User: A leucine on a helix of the bacterial hydrogenase maturation factor HypA lies between a pair of glutamates and a strand. How does this nanobody meet that site?

Target: MHELSIVCSIVELAAEAAEGRSVRRVTIEIGALSGVEPQALAFCFPEVARGTSLENATLDIREVDAKARCDVCGTEFPTPDILSACPCGSRQFQRLRGEELNIKSIEVEEAA

Starting nanobody: EVQLVESGGGLVQAGGSLRLSCVASGISISNNRLAWYRQPPGNERDWVATILNEITVEADSVKGRFTVSRDNAKNTLYLQMNSLEPEDTATYYCWDQRNGIWGQGTLVTVSS

In silico complex, binder last:
């Protein structure tokens, strides 16, 4: 399952970034155009995190709407799928967001 | 021959942007753990960002400003650097963990 592999990568990268500390919370951003189902990641996370420094961590998922800026008219417009075009009719635009699959933050337990 | 070649470095004013590329030859970088590191003048090499599969994570010092990405069809790793600051001045290296190889580096200089 594609989402299982992604959760494994999240846990691996977050555990390394935590440098051996227990993780309290991991926040990830998932773009609307990423092709990844947030609920599937959340479902897989507890089992993959078991036995790692993320075992007791909360997984927070922030979904990011896809947006672009038109090269012709400068309008920022939503791009909920790959067929979207600027309201002016142009297909020339710069993607601003929507393809994220990123660990936004990692909150760790401080040593006492 | 197996190598990583960085490019895209140069002189840029503070607040500016650059996109670095790291082209791999002789190996496929698909699904490898790849990273960007940087070595500021007179300092040690510091971690900047990592990608594993499709998951990315950036160091706290560059979060929100730098984005790492990979184009498997072009066998290329990218680092999009926005809102550059003078402290971002460094030689930037790409690293492929699976194959244990570094690129030669590309110099980025950010002037005030």
């Amino acid at each position: 399952m594609h989402e299982l592999s992604i959760v494994c990568s999240i846990v691996e990268l977050a555990a390394e970034a935590a440098e051996g500390r227990s993780v309290r919370r991991v926040t990830i951003e998932i773009g609307a155009l990423s092709g990844v189902e947030p609920q599937a990641l959340a479902f897989c996370f507890p089992e993959v995190a078991r036995g790692t420094s993320l075992e007791n961590a909360t997984l927070d998922i922030r979904e990011v709407d896809a947006k672009a800026r038109c090269d012709v008219c400068g309008t920022e417009f939503p791009t909920p799928d790959i067929l979207s075009a600027c309201p002016c009719g142009s297909r020339q635009f710069q993607r601003l967001r929507g393809e994220e699959l990123n660990i936004k933050s990692i909150e760790v337990e401080e040593a006492a | 021959e197996v190598q990583l070649v960085e490019s895209g470095g140069g002189l840029v004013q503070a607040g500016g942007s650059l996109r670095l590329s790291c082209v791999a030859s002789g190996i496929s970088i698909s699904n490898n753990r790849l990273a960007w590191y940087r070595q500021p003048p007179g300092n040690e090499r510091d971690w900047v960002a990592t990608i594993l599969n499709e998951i990315t994570v950036e160091a706290d010092s560059v979060k929100g400003r730098f984005t790492v990405s990979r184009d498997n069809a072009k066998n290329t790793l990218y680092l999009q650097m926005n809102s550059l600051e003078p402290e971002d001045t460094a030689t930037y290296y790409c690293w492929d963990q699976r194959n244990g190889i570094w690129g030669q580096g590309t110099l980025v200089t950010v002037s005030s």

Expert: Numbering each chain sequentially, that leucine is target L13, and the binder's CDR2 covers it with L52, I55 and V57. Binder T56 pairs its backbone with the target strand at L101 and I103, while R33 in CDR1 forms salt bridges with target E12 and E16. All structures and changes in binding here are computed, with no measurement to confirm them. Each variant is compared with the template, the best design so far.

User: What do the binder swaps I55A and T56I do?

Expert: The modelled interface deteriorates sharply, with no reliable placement of the binder. I55 fills a largely hydrophobic patch formed by target I6, S9, I10, L13, L101 and I103, and T56 hydrogen-bonds to target N102. Losing either the bulk or the hydroxyl could be responsible.

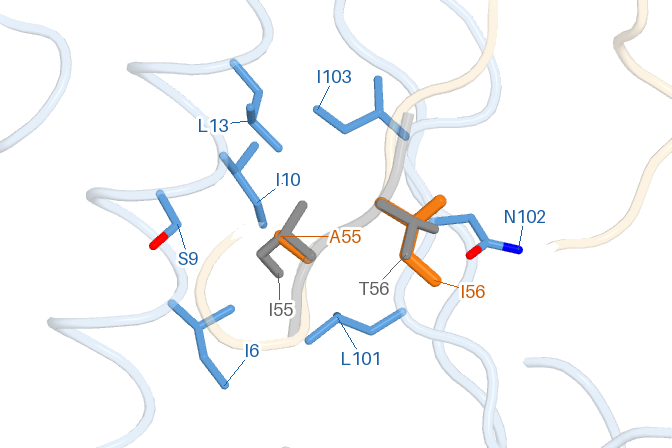
I55A and T56I, with old side chains gray, new ones orange, and target residues including I10, L13 and N102 blue. Only one of the repeated predictions is pictured each time, with dashes for its possible hydrogen bonds; the text goes by what most predictions agree on, which may be fewer bonds.

User: And I55V with V57Y?

Expert: Again the modelled interface deteriorates greatly, and the pose is uncertain. V57 rests against target L13 and I103, where tyrosine may be too large, though this variant cannot separate the swaps.

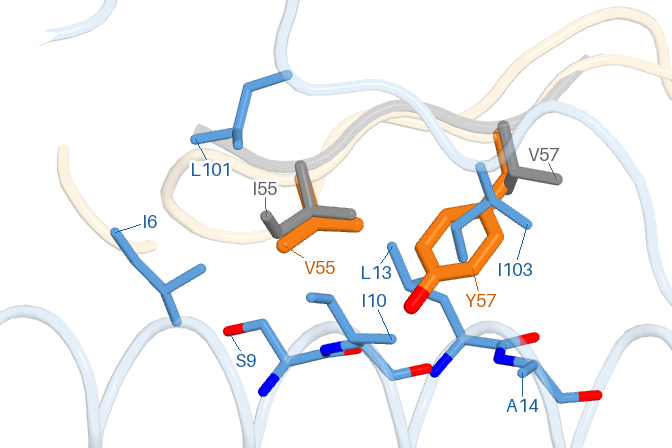
I55V and V57Y, overlaid on the template's pose, near target L13, A14 and I103.

User: What about E54D with V57W?

Expert: A large deterioration of the modelled interface follows. Aspartate might fall short of target H2, which E54 hydrogen-bonds, or tryptophan might crowd the valine's site. Without a dependable pose, both remain guesses.

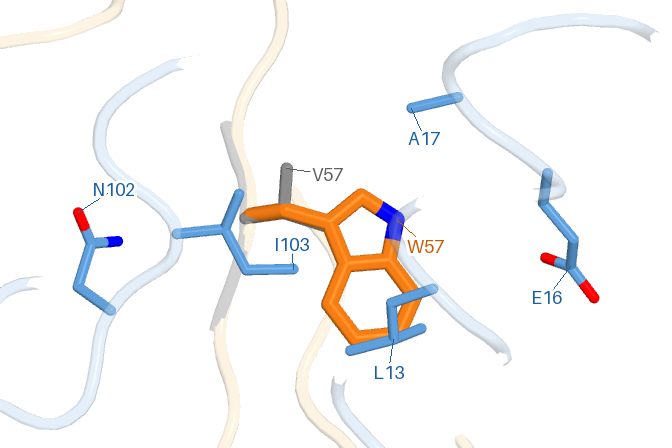
V57W, overlaid on the template's pose, near target L13, A17 and I103.

User: How does I55V fare with Q97K?

Expert: The modelled interface improves, and this variant becomes the template. Valine touches the same patch as isoleucine. In CDR3, Q97 has no stable partner, whereas lysine forms a salt bridge with target E16. That charge pairing is a plausible cause, although neither swap is tested alone.

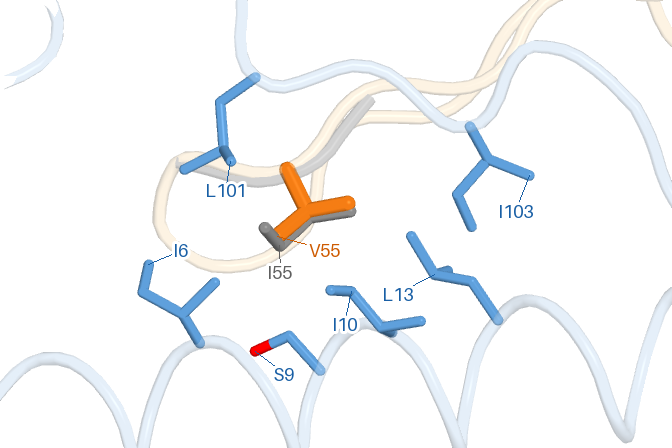
I55V among target I6, I10, L13, L101 and I103.

User: What happens with R33L and L52N?

Expert: The modelled interface deteriorates. Position 33 trades its salt bridges for contact with target L13. L52 lies against target S9, E12 and L13; asparagine keeps L13 and hydrogen-bonds to E12 but leaves S9. Binder V55 also loses target I6. The new contacts apparently fail to repay these losses.

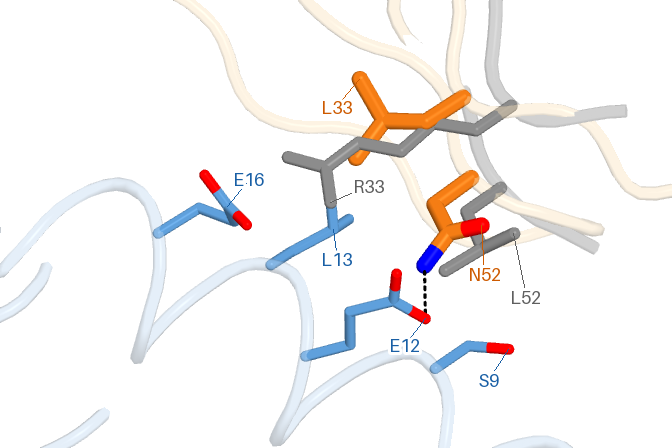
L52N and R33L beside target S9, E12, L13 and E16.

User: And L52V alone?

Expert: It makes the modelled interface deteriorate severely, leaving no trustworthy pose. Valine is shorter and branches nearer the backbone, so it may not reach across the target helix as leucine does.

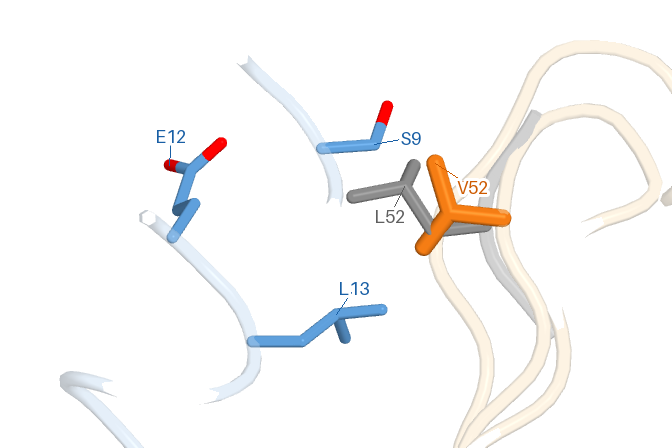
L52V facing target S9, E12 and L13.

User: What does V57G do?

Expert: The modelled interface deteriorates markedly. Valine's packing against target I103 disappears, and glycine only grazes target N102. The added flexibility may also loosen the neighbouring backbone pairing.

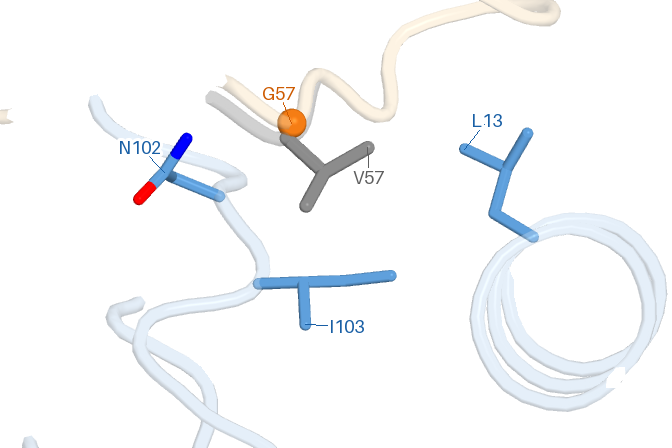
V57G near target L13, N102 and I103.

User: How about L52V with V57P?

Expert: Here too the modelled interface deteriorates heavily, and no convincing pose emerges. L52V is already damaging alone, so the effect of putting proline beside target I103 is unclear.

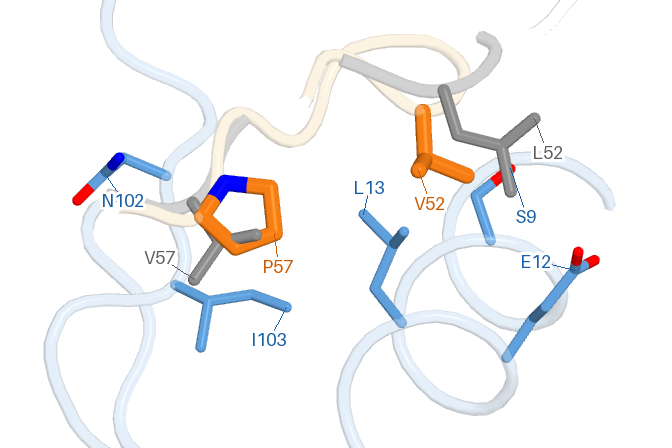
L52V and V57P, overlaid on the template's pose, near target S9, L13 and I103.

User: What comes of R33N?

Expert: This swap improves the modelled interface and joins the template. Asparagine replaces arginine's salt bridges with hydrogen bonds to the same target glutamates, E12 and E16, and binder K97 gains a salt bridge to E12. A compact, neutral side chain may let that lysine approach more easily.

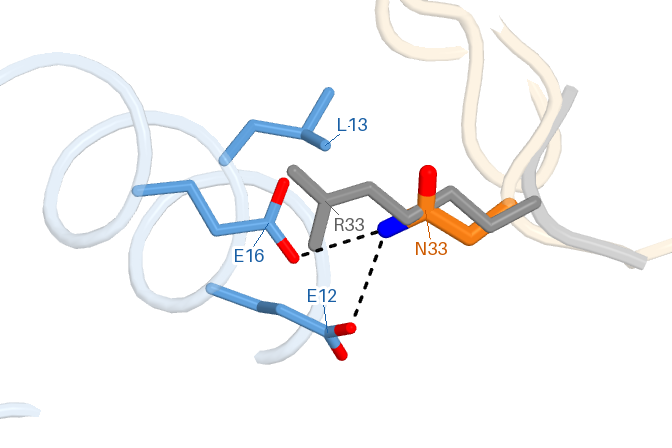
R33N beside target E12, L13 and E16.

User: And N53Q with K97S?

Expert: The modelled interface deteriorates steeply, and the binder's position becomes uncertain. Serine cannot reproduce K97's salt bridges to target E12 and E16, and the longer glutamine may disturb N53's hydrogen bond to target S9. Either could matter.

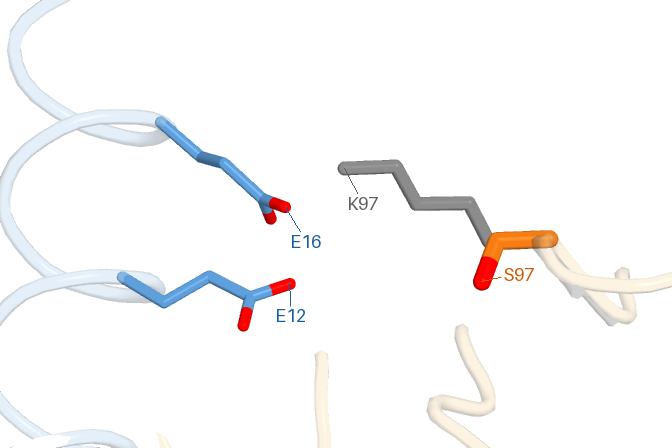
K97S, overlaid on the template's pose, near target E12 and E16.

User: What about G100N?

Expert: The modelled interface is essentially unchanged, so the template stays. Neither residue at this CDR3 position holds a lasting target contact. Binder K97 loses its bridge to target E12 at no evident cost.

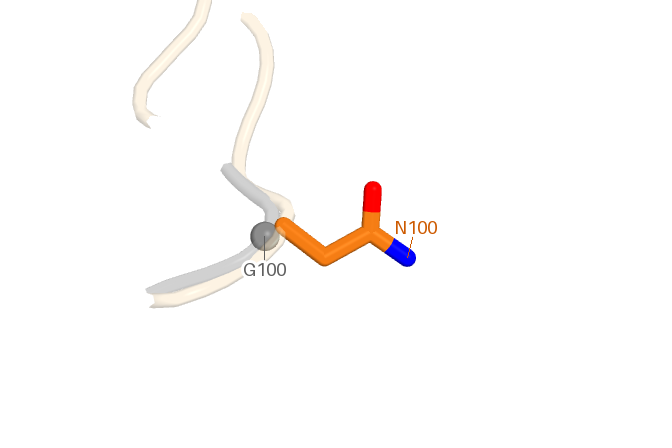
G100N, with no target residue close enough to draw.

User: How does T56Q fare?

Expert: The modelled interface deteriorates. Glutamine preserves the backbone pairing with target L101 and I103, but target N102 loses its hydrogen bonds to both this position and binder E58. Threonine's short, hydroxyl-bearing side chain seems to organize that network.

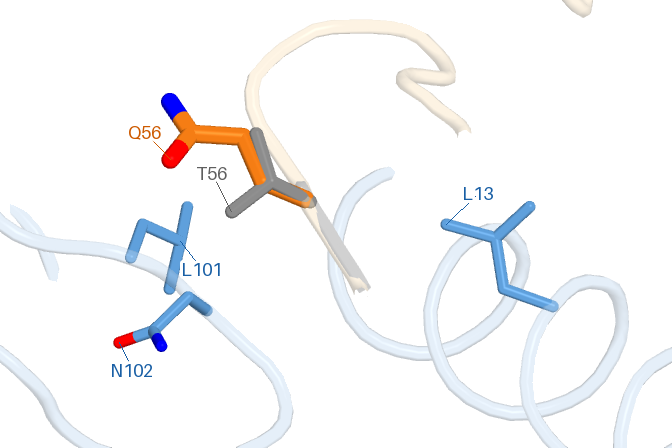
T56Q near target L13, L101 and N102.

User: And T56M?

Expert: With methionine, the modelled interface deteriorates greatly. The strand pairing survives, but the same bonds to target N102 vanish. Binder N33 also loses its bond to target E12, and framework K63 its bond to the backbone of target I103, suggesting a wider disturbance.

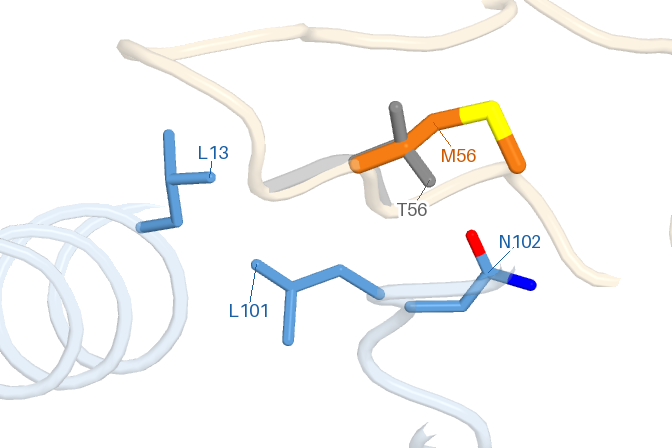
T56M near target L13, L101 and N102.

User: What do N33I and N53G do?

Expert: Together they make the modelled interface deteriorate. Isoleucine leans on target L13 instead of bonding to the glutamates, and glycine merely brushes target S9. Binder T50 loses target L13 and binder T56 its bonds to target N102, although K97 gains packing against target E16. The lost polar contacts probably outweigh the added packing.

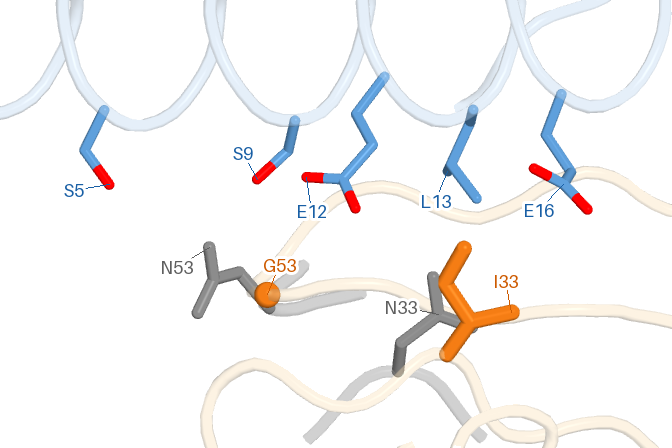
N33I and N53G along target S5, S9, E12, L13 and E16.

User: What about T56D with V57W?

Expert: The deterioration in the modelled interface is large. Tryptophan keeps target I103 and reaches A17 and I106, but leaves L13. Aspartate retains the strand pairing yet touches target N102 without hydrogen bonding. Binder N33, E58 and K63 lose the same bonds as with T56M, so tryptophan need not be the sole cause.

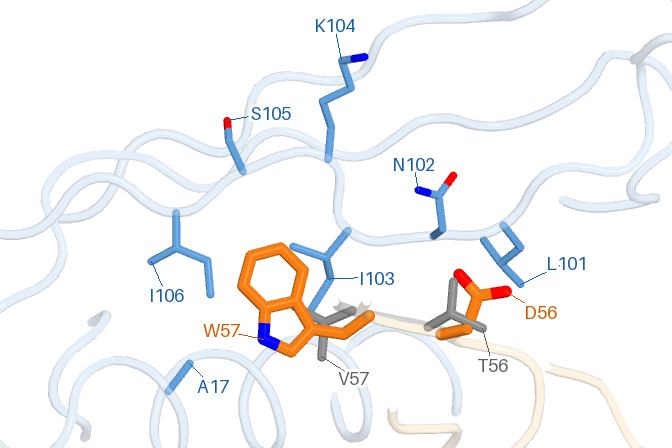
V57W and T56D near target A17, N102, I103 and I106.

User: And T56G?

Expert: The modelled interface deteriorates drastically, with no reliable pose. Glycine offers target N102 no side chain, and its flexibility probably makes strand pairing less favorable.

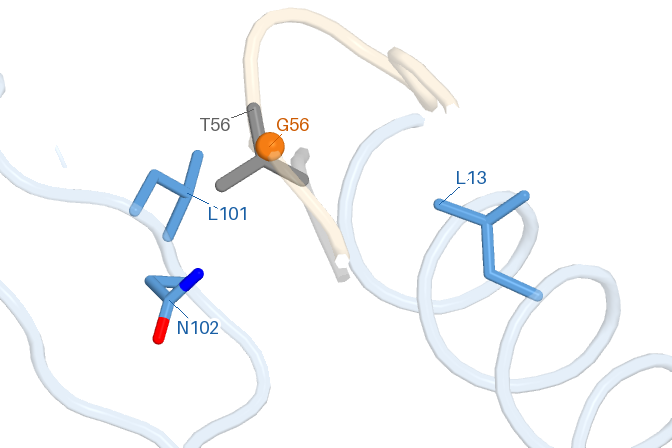
T56G, overlaid on the template's pose, near target L13, L101 and N102.

User: How does E54R fare with G100N?

Expert: The modelled interface improves, and both swaps enter the template. E54 only skims target H2 and L101, whereas arginine lies against L101 and hydrogen-bonds to the backbone of target S34, in a loop. Binder N100 still has no stable partner, and K97 again loses target E12. Since G100N alone is neutral, arginine's longer reach probably explains the gain.

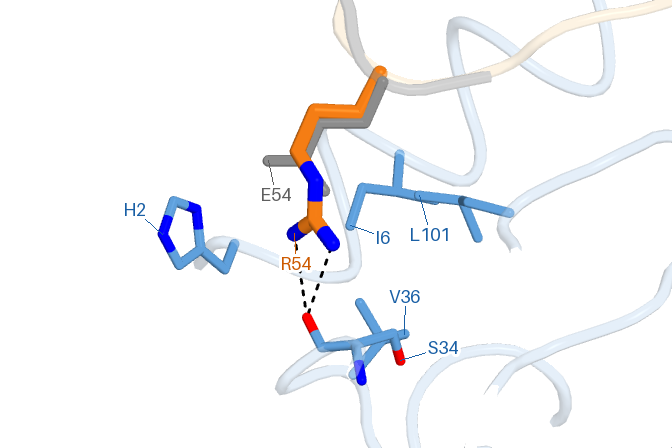
E54R among target H2, I6, S34, V36 and L101.

User: What does S28T do?

Expert: The modelled interface holds about level, and the template keeps serine. Neither side chain at this CDR1 position engages the target consistently.

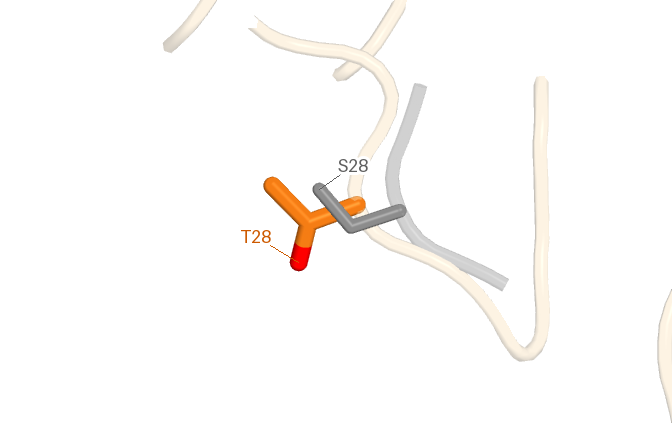
S28T, with no target residue close enough to draw.

User: Which design is best overall, and what does this target want?

Expert: The best carries R33N, E54R, I55V, Q97K and G100N. Its modelled interface improves greatly on the starting one and is predicted with confidence.

Final nanobody: EVQLVESGGGLVQAGGSLRLSCVASGISISNNNLAWYRQPPGNERDWVATILNRVTVEADSVKGRFTVSRDNAKNTLYLQMNSLEPEDTATYYCWDKRNNIWGQGTLVTVSS

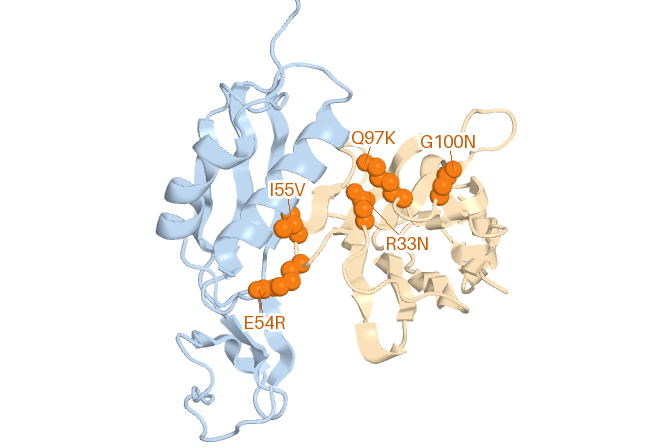
The final complex, with the target pale blue, the binder pale orange and side chains that differ from the start as orange spheres.

The predictions favor a CDR2 that covers the hydrophobic surface around target L13 and I103 with aliphatic side chains: leucine at 52, valine or isoleucine at 55, and valine at 57. Threonine is preferred at binder position 56, where it pairs with the target strand and joins binder E58 in hydrogen bonding to target N102.

Around that core, they favor polar partners: asparagine at 33 and lysine at 97 for the target's glutamates, and arginine at 54 to reach the target loop at S34. Binder N53 bonds to the target helix, at S5 in the final model, and framework K63 holds the backbone of target I103 and K104.

They disfavor shortening binder L52 to valine, replacing T56 or stripping V57 to glycine. Aromatics at 57 and hydrophobic residues at 33 also look best avoided, though that evidence comes only from paired swaps.